Target, a DUF1659 domain-containing protein from Synergistota: MAAYQPIASRLTLRLQVGADEWGKPKLKSKSIAGVDYSADATDVLTVAQAIAGLLPYNLVEAQKVDTDRVG

Starting nanobody, numbered sequentially along the chain rather than by an antibody scheme: QWQLVESGGGLVQAGGSLRLSCTASGFTGRIYYEGWYRQTAGNEREWVAAIISSGSTFYADSVKGRFTISRDNAKNTVYLQMNSLKPEDTAVYYCAAARDSEDVLSPSNAYWGQGTPVTVSS

Structure prediction before any mutation:
């Protein structure tokens, strides 16, 4: 009987930190490890927005990345 | 007047521990988001850790497993327990708070403390 078993969850934030001399957005990724596998999506989005909004960045998107063992 | 006051910073040897405190005064309601940030001279301020009113906690990768954020609602105080400190953790540490989820979208609605310096010697 096979099942997915959580190993780890992390957030990846894609942030616009500026623009180059041609106006193209400069992007940076920031990672947040150790997120609860079942973390509420609203809390995840809130913390992502707080990280971006309280720093001079624009949040492009937030991703929750889950890693599971199959077994 | 709404104020956040950090304390607990200082000089510590690598491998040591410090506990930072962030006490909110003048607040009559609930604080939705509280976070710790840090900054070294000449560099961008970086996010370190956060706690949401739901109790959810989040940590930057550089501090996960070494730092723990917690909240004492009776004292209106958030703590950052910093263990296994490294010279790279040397910075001025700031706490920030937002009263509700909409306030995190507007920097003018967030509150910042004055900062507490932390120095980790090798």
């Amino acid at each position: 009987m096979a099942a997915y078993q959580p190993i780890a969850s992390r957030l990846t934030l894609r942030l616009q930190v500026g623009a180059d001399e041609w106006g193209k957005p400069k992007l940076k990724s920031k990672s947040i490890a150790g997120v609860d596998y079942s973390a509420d999506a609203t809390d995840v989005l809130t913390v992502a927005q707080a990280i971006a909004g309280l720093l001079p960045y624009n949040l492009v998107e937030a991703q929750k990345v889950d890693t599971d063992r199959v077994g | 007047q709404w104020q956040l006051v950090e304390s607990g910073g200082g000089l510590v040897q690598a491998g040591g521990s410090l506990r930072l405190s962030c006490t909110a005064s003048g607040f009559t309601g609930r604080i939705y988001y509280e976070g710790w940030y840090r900054q070294t001279a000449g560099n961008e301020r970086e996010w370190v850790a956060a706690i949401i009113s739901s109790g959810s906690t989040f940590y930057a990768d550089s501090v996960k497993g070494r730092f723990t954020i917690s909240r004492d609602n009776a004292k209106n105080t958030v703590y950052l327990q910093m263990n296994s400190l490294k010279p790279e953790d040397t910075a001025v540490y700031y706490c920030a708070a937002a009263r509700d989820s909409e306030d995190v979208l507007s920097p003018s609605n967030a509150y910042w403390g004055q900062g507490t310096p932390v120095t980790v010697s090798s």

All structures and binding effects here are computed rather than measured, and they may be mistaken.

## Variant 1

Q: What happens when the starting binder takes two edits, Tyr32 to Lys in CDR1 and Phe58 to Val in CDR2?

A: Predicted binding is weaker, and the parent sequence stays. Binder Tyr32 hydrogen-bonds to target Thr46, while binder Phe58 rests against target Val35, Asp43, Val44 and Val47. The variant cannot be placed reliably on the target. Valine may be too small to cover the ring's patch, but either edit could be responsible.

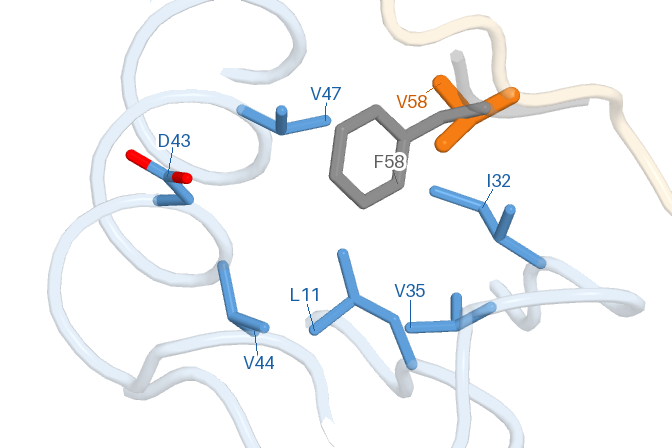
Binder Phe58 to Val, with the old side chain gray, the new one orange and target residues including Val35, Asp43, Val44 and Val47 blue. These views use one predicted model apiece and draw its polar contacts as dashes; the text goes by what most predictions agree on, which may be fewer bonds.

## Variant 2

Q: How does the binder fare with Gly29 to Ser in CDR1 and Glu102 to Arg in CDR3?

A: The modelled interaction gets much stronger, and both edits enter the parent sequence. Neither position holds a lasting contact with the target, before or after. Elsewhere, binder Tyr33 gains packing against target Thr46, and binder Asp61 loses its salt bridge to target Arg10. These contacts do not explain so large a gain.

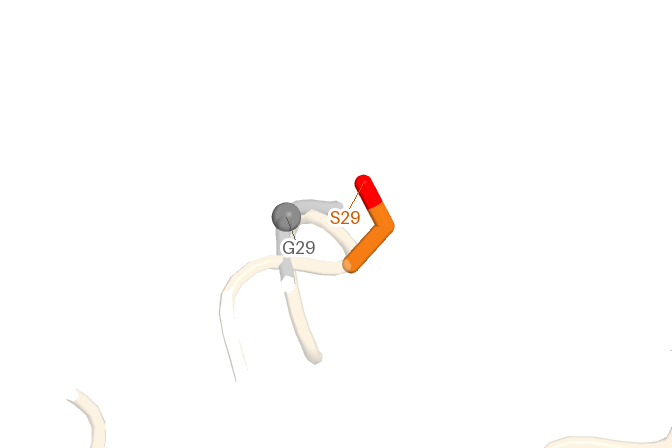
Binder Gly29 to Ser, with no target residue near enough to draw.

## Variant 3

Q: What does binder Val104 to Pro do in CDR3?

A: It makes predicted binding much weaker and is dropped. Valine lies against target Thr46, Gln49 and Ala50, whereas proline only grazes Gln49. The binder shifts, making some new contacts but losing others, including the hydrogen bond from its Tyr32 to target Asp43. Proline's constrained backbone may bend the loop unfavorably here.

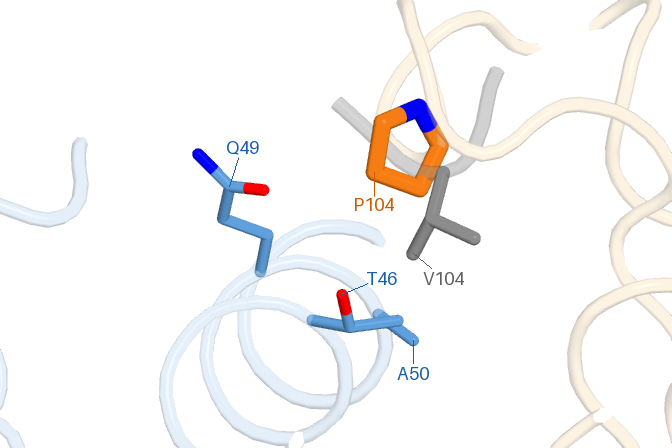
Binder Val104 to Pro beside target Thr46, Gln49 and Ala50.

## Variant 4

Q: What follows from pairing binder Tyr33 to Ala in CDR1 with Val104 to Thr?

A: The modelled interaction gets much weaker, so neither edit is kept. Both original side chains press on target Thr46 and Ala50, and the variant has no dependable pose. Alanine removes a broad ring and threonine puts a hydroxyl where a methyl was, so both plausibly erode the nonpolar cover over this target helix.

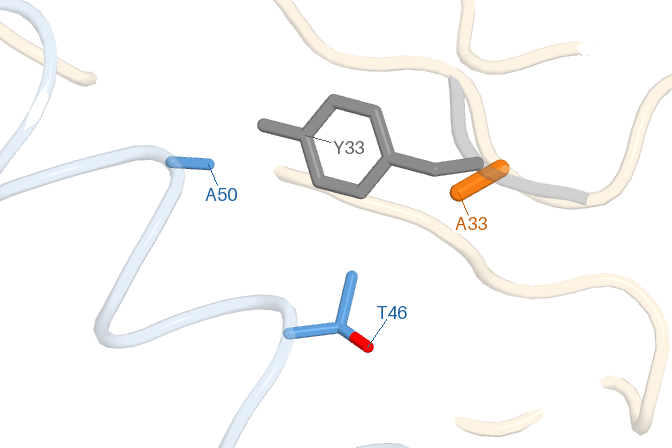
Binder Tyr33 to Ala, overlaid on the parent's pose, with target Thr46 and Ala50.

## Variant 5

Q: Suppose the binder takes Tyr32 to Met and Val104 to Asp. What is the result?

A: Predicted binding is far weaker, and the parent sequence stands. Methionine still meets target Thr46 but cannot reproduce tyrosine's hydrogen bonds to target Asp43 and Thr46. Aspartate gives up valine's packing on target Thr46, Gln49 and Ala50. Burying a charge there is probably costly, though the effects of the two edits cannot be separated.

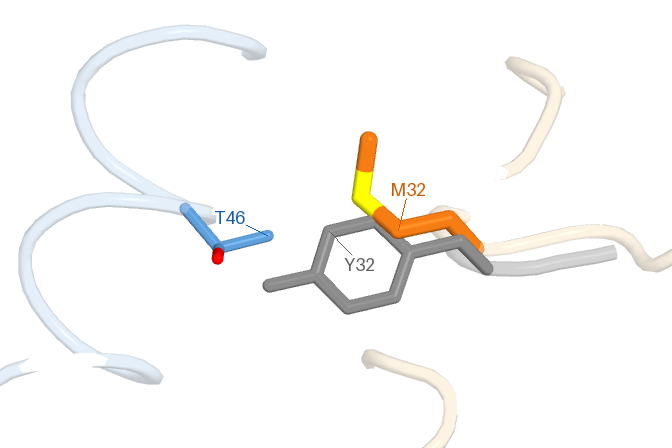
Binder Tyr32 to Met next to target Thr46.

## Variant 6

Q: What is the effect of binder Tyr32 to Arg together with Phe58 to Ser?

A: The pair greatly weakens the modelled interaction and is set aside. The original rings engage target Thr46 and the patch around Val35 and Val47, while the new contacts are too uncertain to read. Small, polar serine seems ill suited to that mostly hydrophobic patch, but as in variant 1, position 32 changes too.

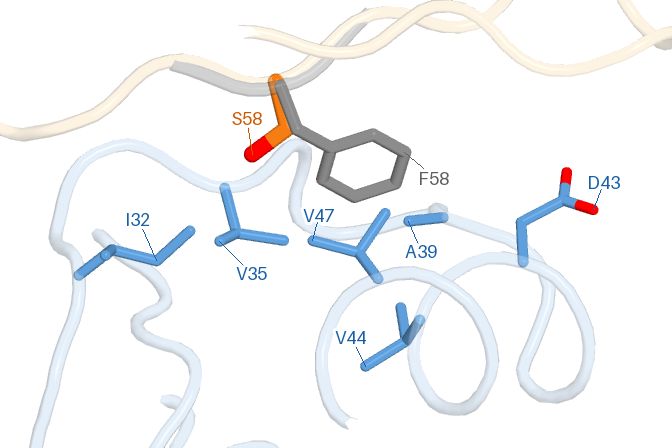
Binder Phe58 to Ser, overlaid on the parent's pose, near target Val35, Asp43, Val44 and Val47.

## Variant 7

Q: How do binder Ala50 to Leu in CDR2 and Leu105 to Tyr in CDR3 affect the prediction?

A: Predicted binding is much weaker, and the edits are discarded. In the parent, the binder's Ala50 just brushes target Val47, and its Leu105 leans on target Gln49. No convincing bound arrangement emerges for the variant. Both replacements are larger, so crowding is one possible cause.

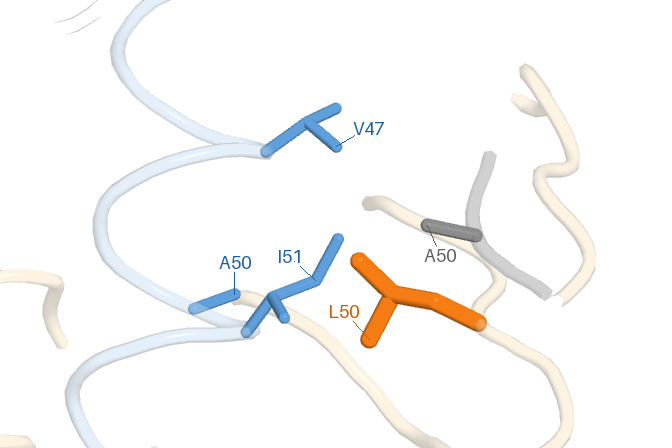
Binder Ala50 to Leu facing the target's Val47, Ala50 and Ile51.

## Variant 8

Q: What comes of binder Ser54 to Asp in CDR2 with Leu105 to Val?

A: The modelled interaction gets far weaker, leaving the parent sequence unchanged. Binder Ser54 hydrogen-bonds to target Asp43, so an aspartate there would probably bring like charges together. Valine may also fall short of target Gln49, which leucine reaches. Without a reliable pose for the variant, both explanations remain tentative.

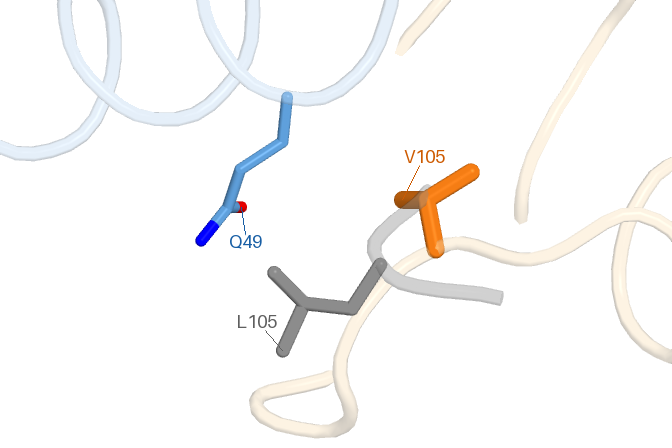
Binder Leu105 to Val, overlaid on the parent's pose, with target Gln49.

## Variant 9

Q: What happens with binder Ala110 to Leu in CDR3?

A: Predicted binding is stronger, and Leu110 joins the parent sequence. Neither alanine nor leucine touches the target consistently, although binder Phe58 picks up a contact with target Ile32. The larger side chain might help settle CDR3, but the contacts offer no direct explanation.

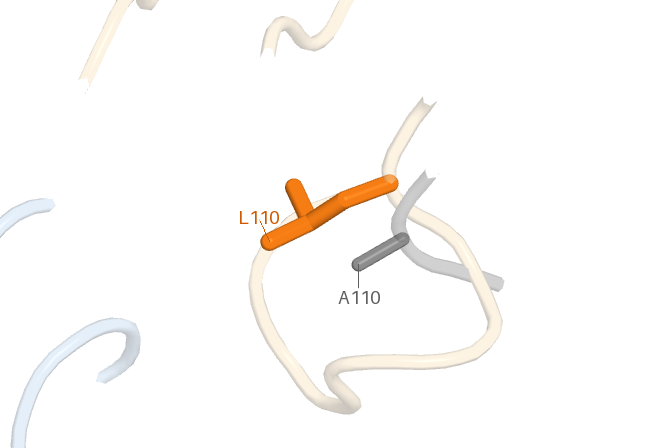
Binder Ala110 to Leu, with no target residue close enough to show.

## Variant 10

Q: How does the binder respond to Ala50 to Ile and Leu105 to Asn?

A: Its modelled interaction gets much weaker, and both edits are dropped. Isoleucine packs against target Val47 more fully than alanine, but binder Trp47 loses its contact with that residue, suggesting competition for space. Asparagine only skims target Gln49 and Gly53, replacing leucine's firmer contact with Gln49. Either change could contribute.

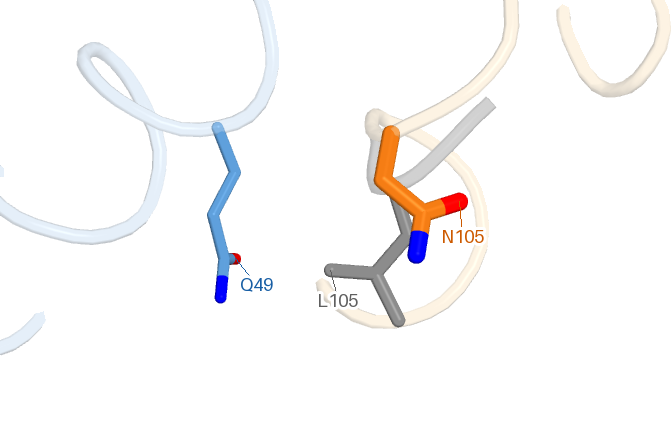
Binder Leu105 to Asn beside target Gln49.

## Variant 11

Q: What do Ile52 to Lys and Ser56 to Asn, both in the binder's CDR2, do together?

A: They leave predicted binding far weaker and are not retained. Binder Ile52 sits against target Asp43, which binder Ser56 lightly touches. Lysine might seem a natural partner for that acid, but the variant finds no trustworthy pose. One reading is that position 52 needs nonpolar packing more than a complementary charge.

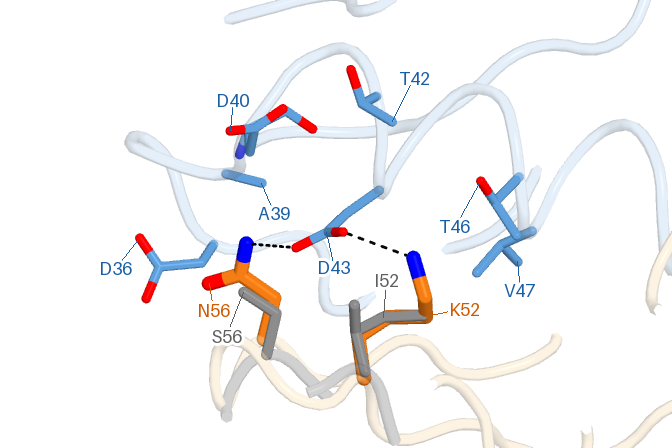
Binder Ile52 to Lys and Ser56 to Asn among target residues including Asp36, Asp40, Asp43 and Val47.

## Variant 12

Q: What is the outcome of binder Tyr59 to Asp in CDR2?

A: The modelled interaction gets weaker, so tyrosine stays. It makes glancing contact with target Ile32 and Ala33, of which aspartate retains only Ile32. At target Thr46, binder Tyr33 loses contact and binder Ser101 gains it. With so little direct contact at stake, the effect may be indirect.

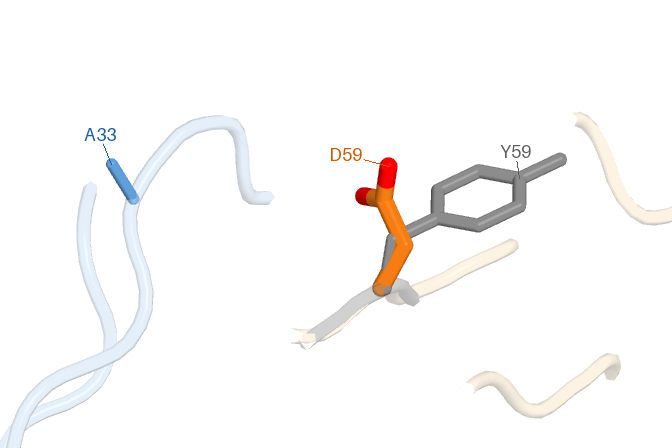
Binder Tyr59 to Asp near target Ala33.

## Variant 13

Q: What if the binder's CDR1 takes both Tyr32 to Leu and Tyr33 to Phe?

A: Predicted binding is much weaker, and the parent sequence keeps its tyrosines. Phenylalanine preserves the packing on target Thr46 and Ala50. Leucine still touches Thr46 but loses the hydrogen bonds to it and to target Asp43. The missing hydroxyls may matter in this setting, though neither edit is tested alone.

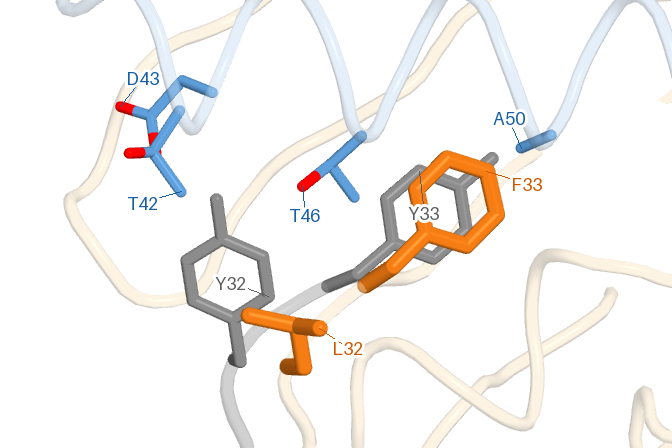
Binder Tyr32 to Leu and Tyr33 to Phe with target Thr42, Asp43, Thr46 and Ala50.

## Variant 14

Q: What results from binder Ile52 to Met combined with Leu105 to Pro?

A: The modelled interaction gets stronger, and this becomes the parent sequence. Methionine keeps isoleucine's contact with target Asp43 and adds Thr46. Proline extends leucine's contact with target Gln49 to Thr46 and Ala50. Binder Tyr32 also gains hydrogen bonds to the target backbone at Thr42 and Asp43, while binder Val104 leaves target Thr46. A flexible chain and a compact ring may together fit the helix more closely.

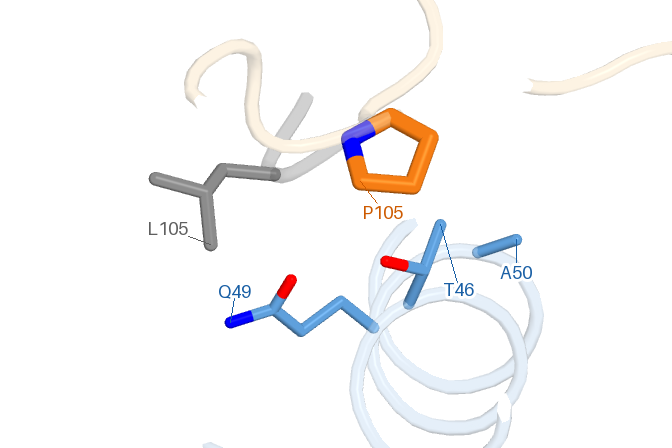
Binder Leu105 to Pro alongside target Thr46, Gln49 and Ala50.

## Variant 15

Q: How does binder Ser56 to Lys compare with the parent sequence?

A: Predicted binding is about the same, and the edit is not carried forward. Where serine hardly reaches target Asp43, lysine forms a salt bridge with target Asp36, hydrogen-bonds to Ser38 and lies against Ala39. The cost of ordering and desolvating a long, charged side chain may cancel these gains.

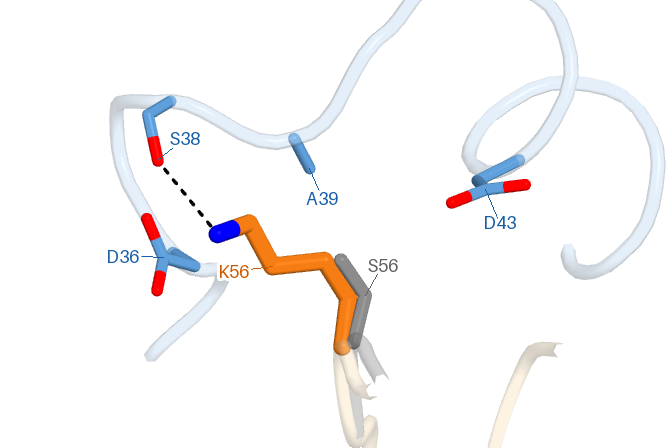
Binder Ser56 to Lys with target Asp36, Ser38, Ala39 and Asp43.

## Variant 16

Q: What does binder Tyr33 to Ile do on its own?

A: The modelled interaction gets much weaker, so the edit is rejected. Isoleucine retains tyrosine's contact with target Thr46 but no longer reaches target Ala50. Neighboring binder Tyr32 also loses hydrogen bonds to target Thr46 and the target backbone. The ring probably both spans the helix surface and helps position CDR1.

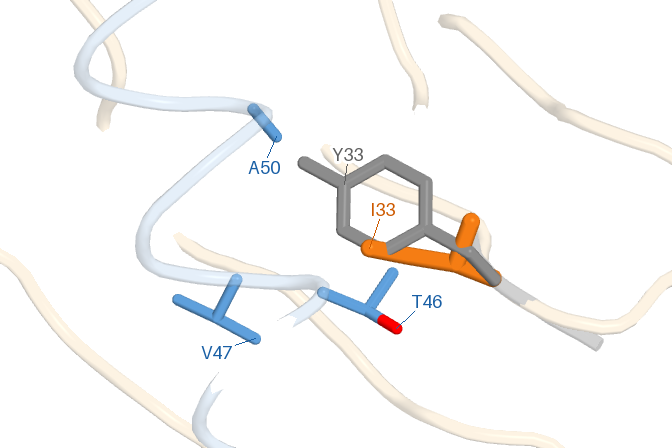
Binder Tyr33 to Ile facing target Thr46, Val47 and Ala50.

## Variant 17

Q: What follows from binder Met52 to Asp?

A: Predicted binding is far weaker, and methionine remains. It lies against target Asp43 and Thr46, whereas the variant cannot be positioned with confidence. Aspartate probably sacrifices that packing and repels target Asp43. Taken with variant 11, this suggests that neither charge suits the position.

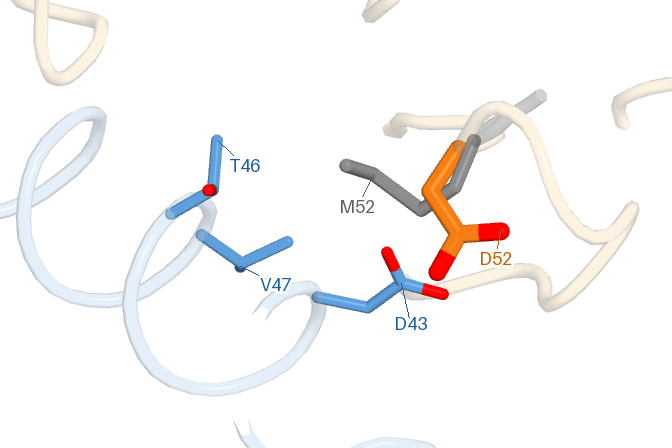
Binder Met52 to Asp, overlaid on the parent's pose, with target Asp43, Thr46 and Val47.

## Variant 18

Q: How does the binder fare with Tyr32 to Thr and Pro105 to Ala?

A: The modelled interaction is essentially unchanged, and the parent sequence is retained. Threonine loses tyrosine's hydrogen bonds to target Thr42, Asp43 and Thr46, and alanine trades proline's packing for faint contact with target Gln49 and Gly53. Meanwhile, binder Ser101 and Val104 settle onto target Thr46, with Val104 also reaching target Ala50. This repacking may compensate, so Tyr32 appears replaceable in some settings.

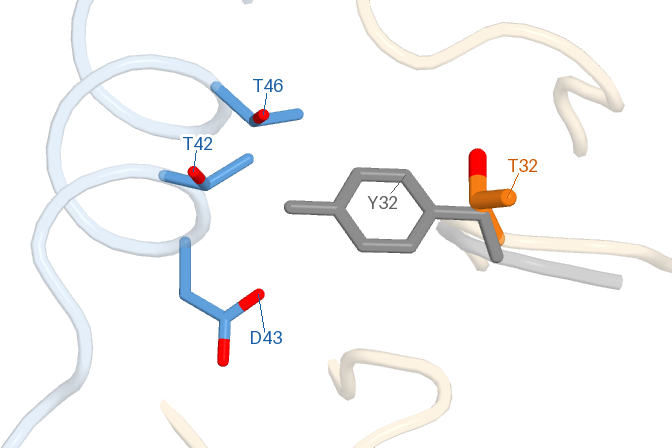
Binder Tyr32 to Thr near target Thr42, Asp43 and Thr46.

## What the target wants

The best design overall is variant 14, whose predicted binding is much stronger than that of the starting nanobody and whose interface is modelled with confidence. It carries Gly29 to Ser, Ile52 to Met, Glu102 to Arg, Leu105 to Pro and Ala110 to Leu.

Its sequence: QWQLVESGGGLVQAGGSLRLSCTASGFTSRIYYEGWYRQTAGNEREWVAAIMSSGSTFYADSVKGRFTISRDNAKNTVYLQMNSLKPEDTAVYYCAAARDSRDVPSPSNLYWGQGTPVTVSS

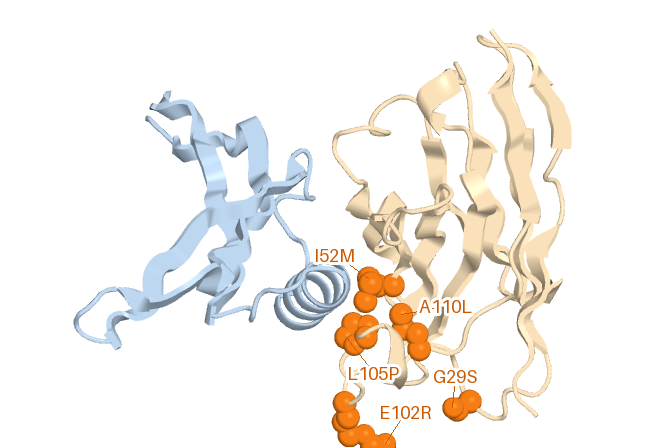
The whole final complex, with the target pale blue, the binder pale orange and side chains that differ from the start as orange spheres.

The predictions favor a binder that covers the target helix from Thr42 to Leu54 with aromatic and nonpolar side chains. The clearest preferences are an aromatic ring at binder position 33, spanning target Thr46 and Ala50, and a hydrophobic chain such as methionine at 52. Binder Phe58 covers the target's valine-rich patch, Ser54 hydrogen-bonds to target Asp43, and Tyr32 bonds to both Asp43 and Thr46 on the target. These three are only edited in pairs, and Tyr32 is lost in one pair without predicted cost. The binder's framework residues Tyr37, Trp47, Asp61 and Lys64, along with CDR3 Pro107, complete the interface but are untested.

In the binder's CDR3, the predictions favor valine at 104 and, alongside Met52, proline at 105. They also favor Ser29 with Arg102, and Leu110, although none of these steadily contacts the target.

They disfavor charge at binder position 52, a smaller aliphatic residue at 33, proline at 104 and aspartate at 59. Less directly, paired edits argue against bulk at binder position 50, small residues at 58, an acid at 54 and polar residues at 104. Extra polar contacts from position 56 bring no predicted gain.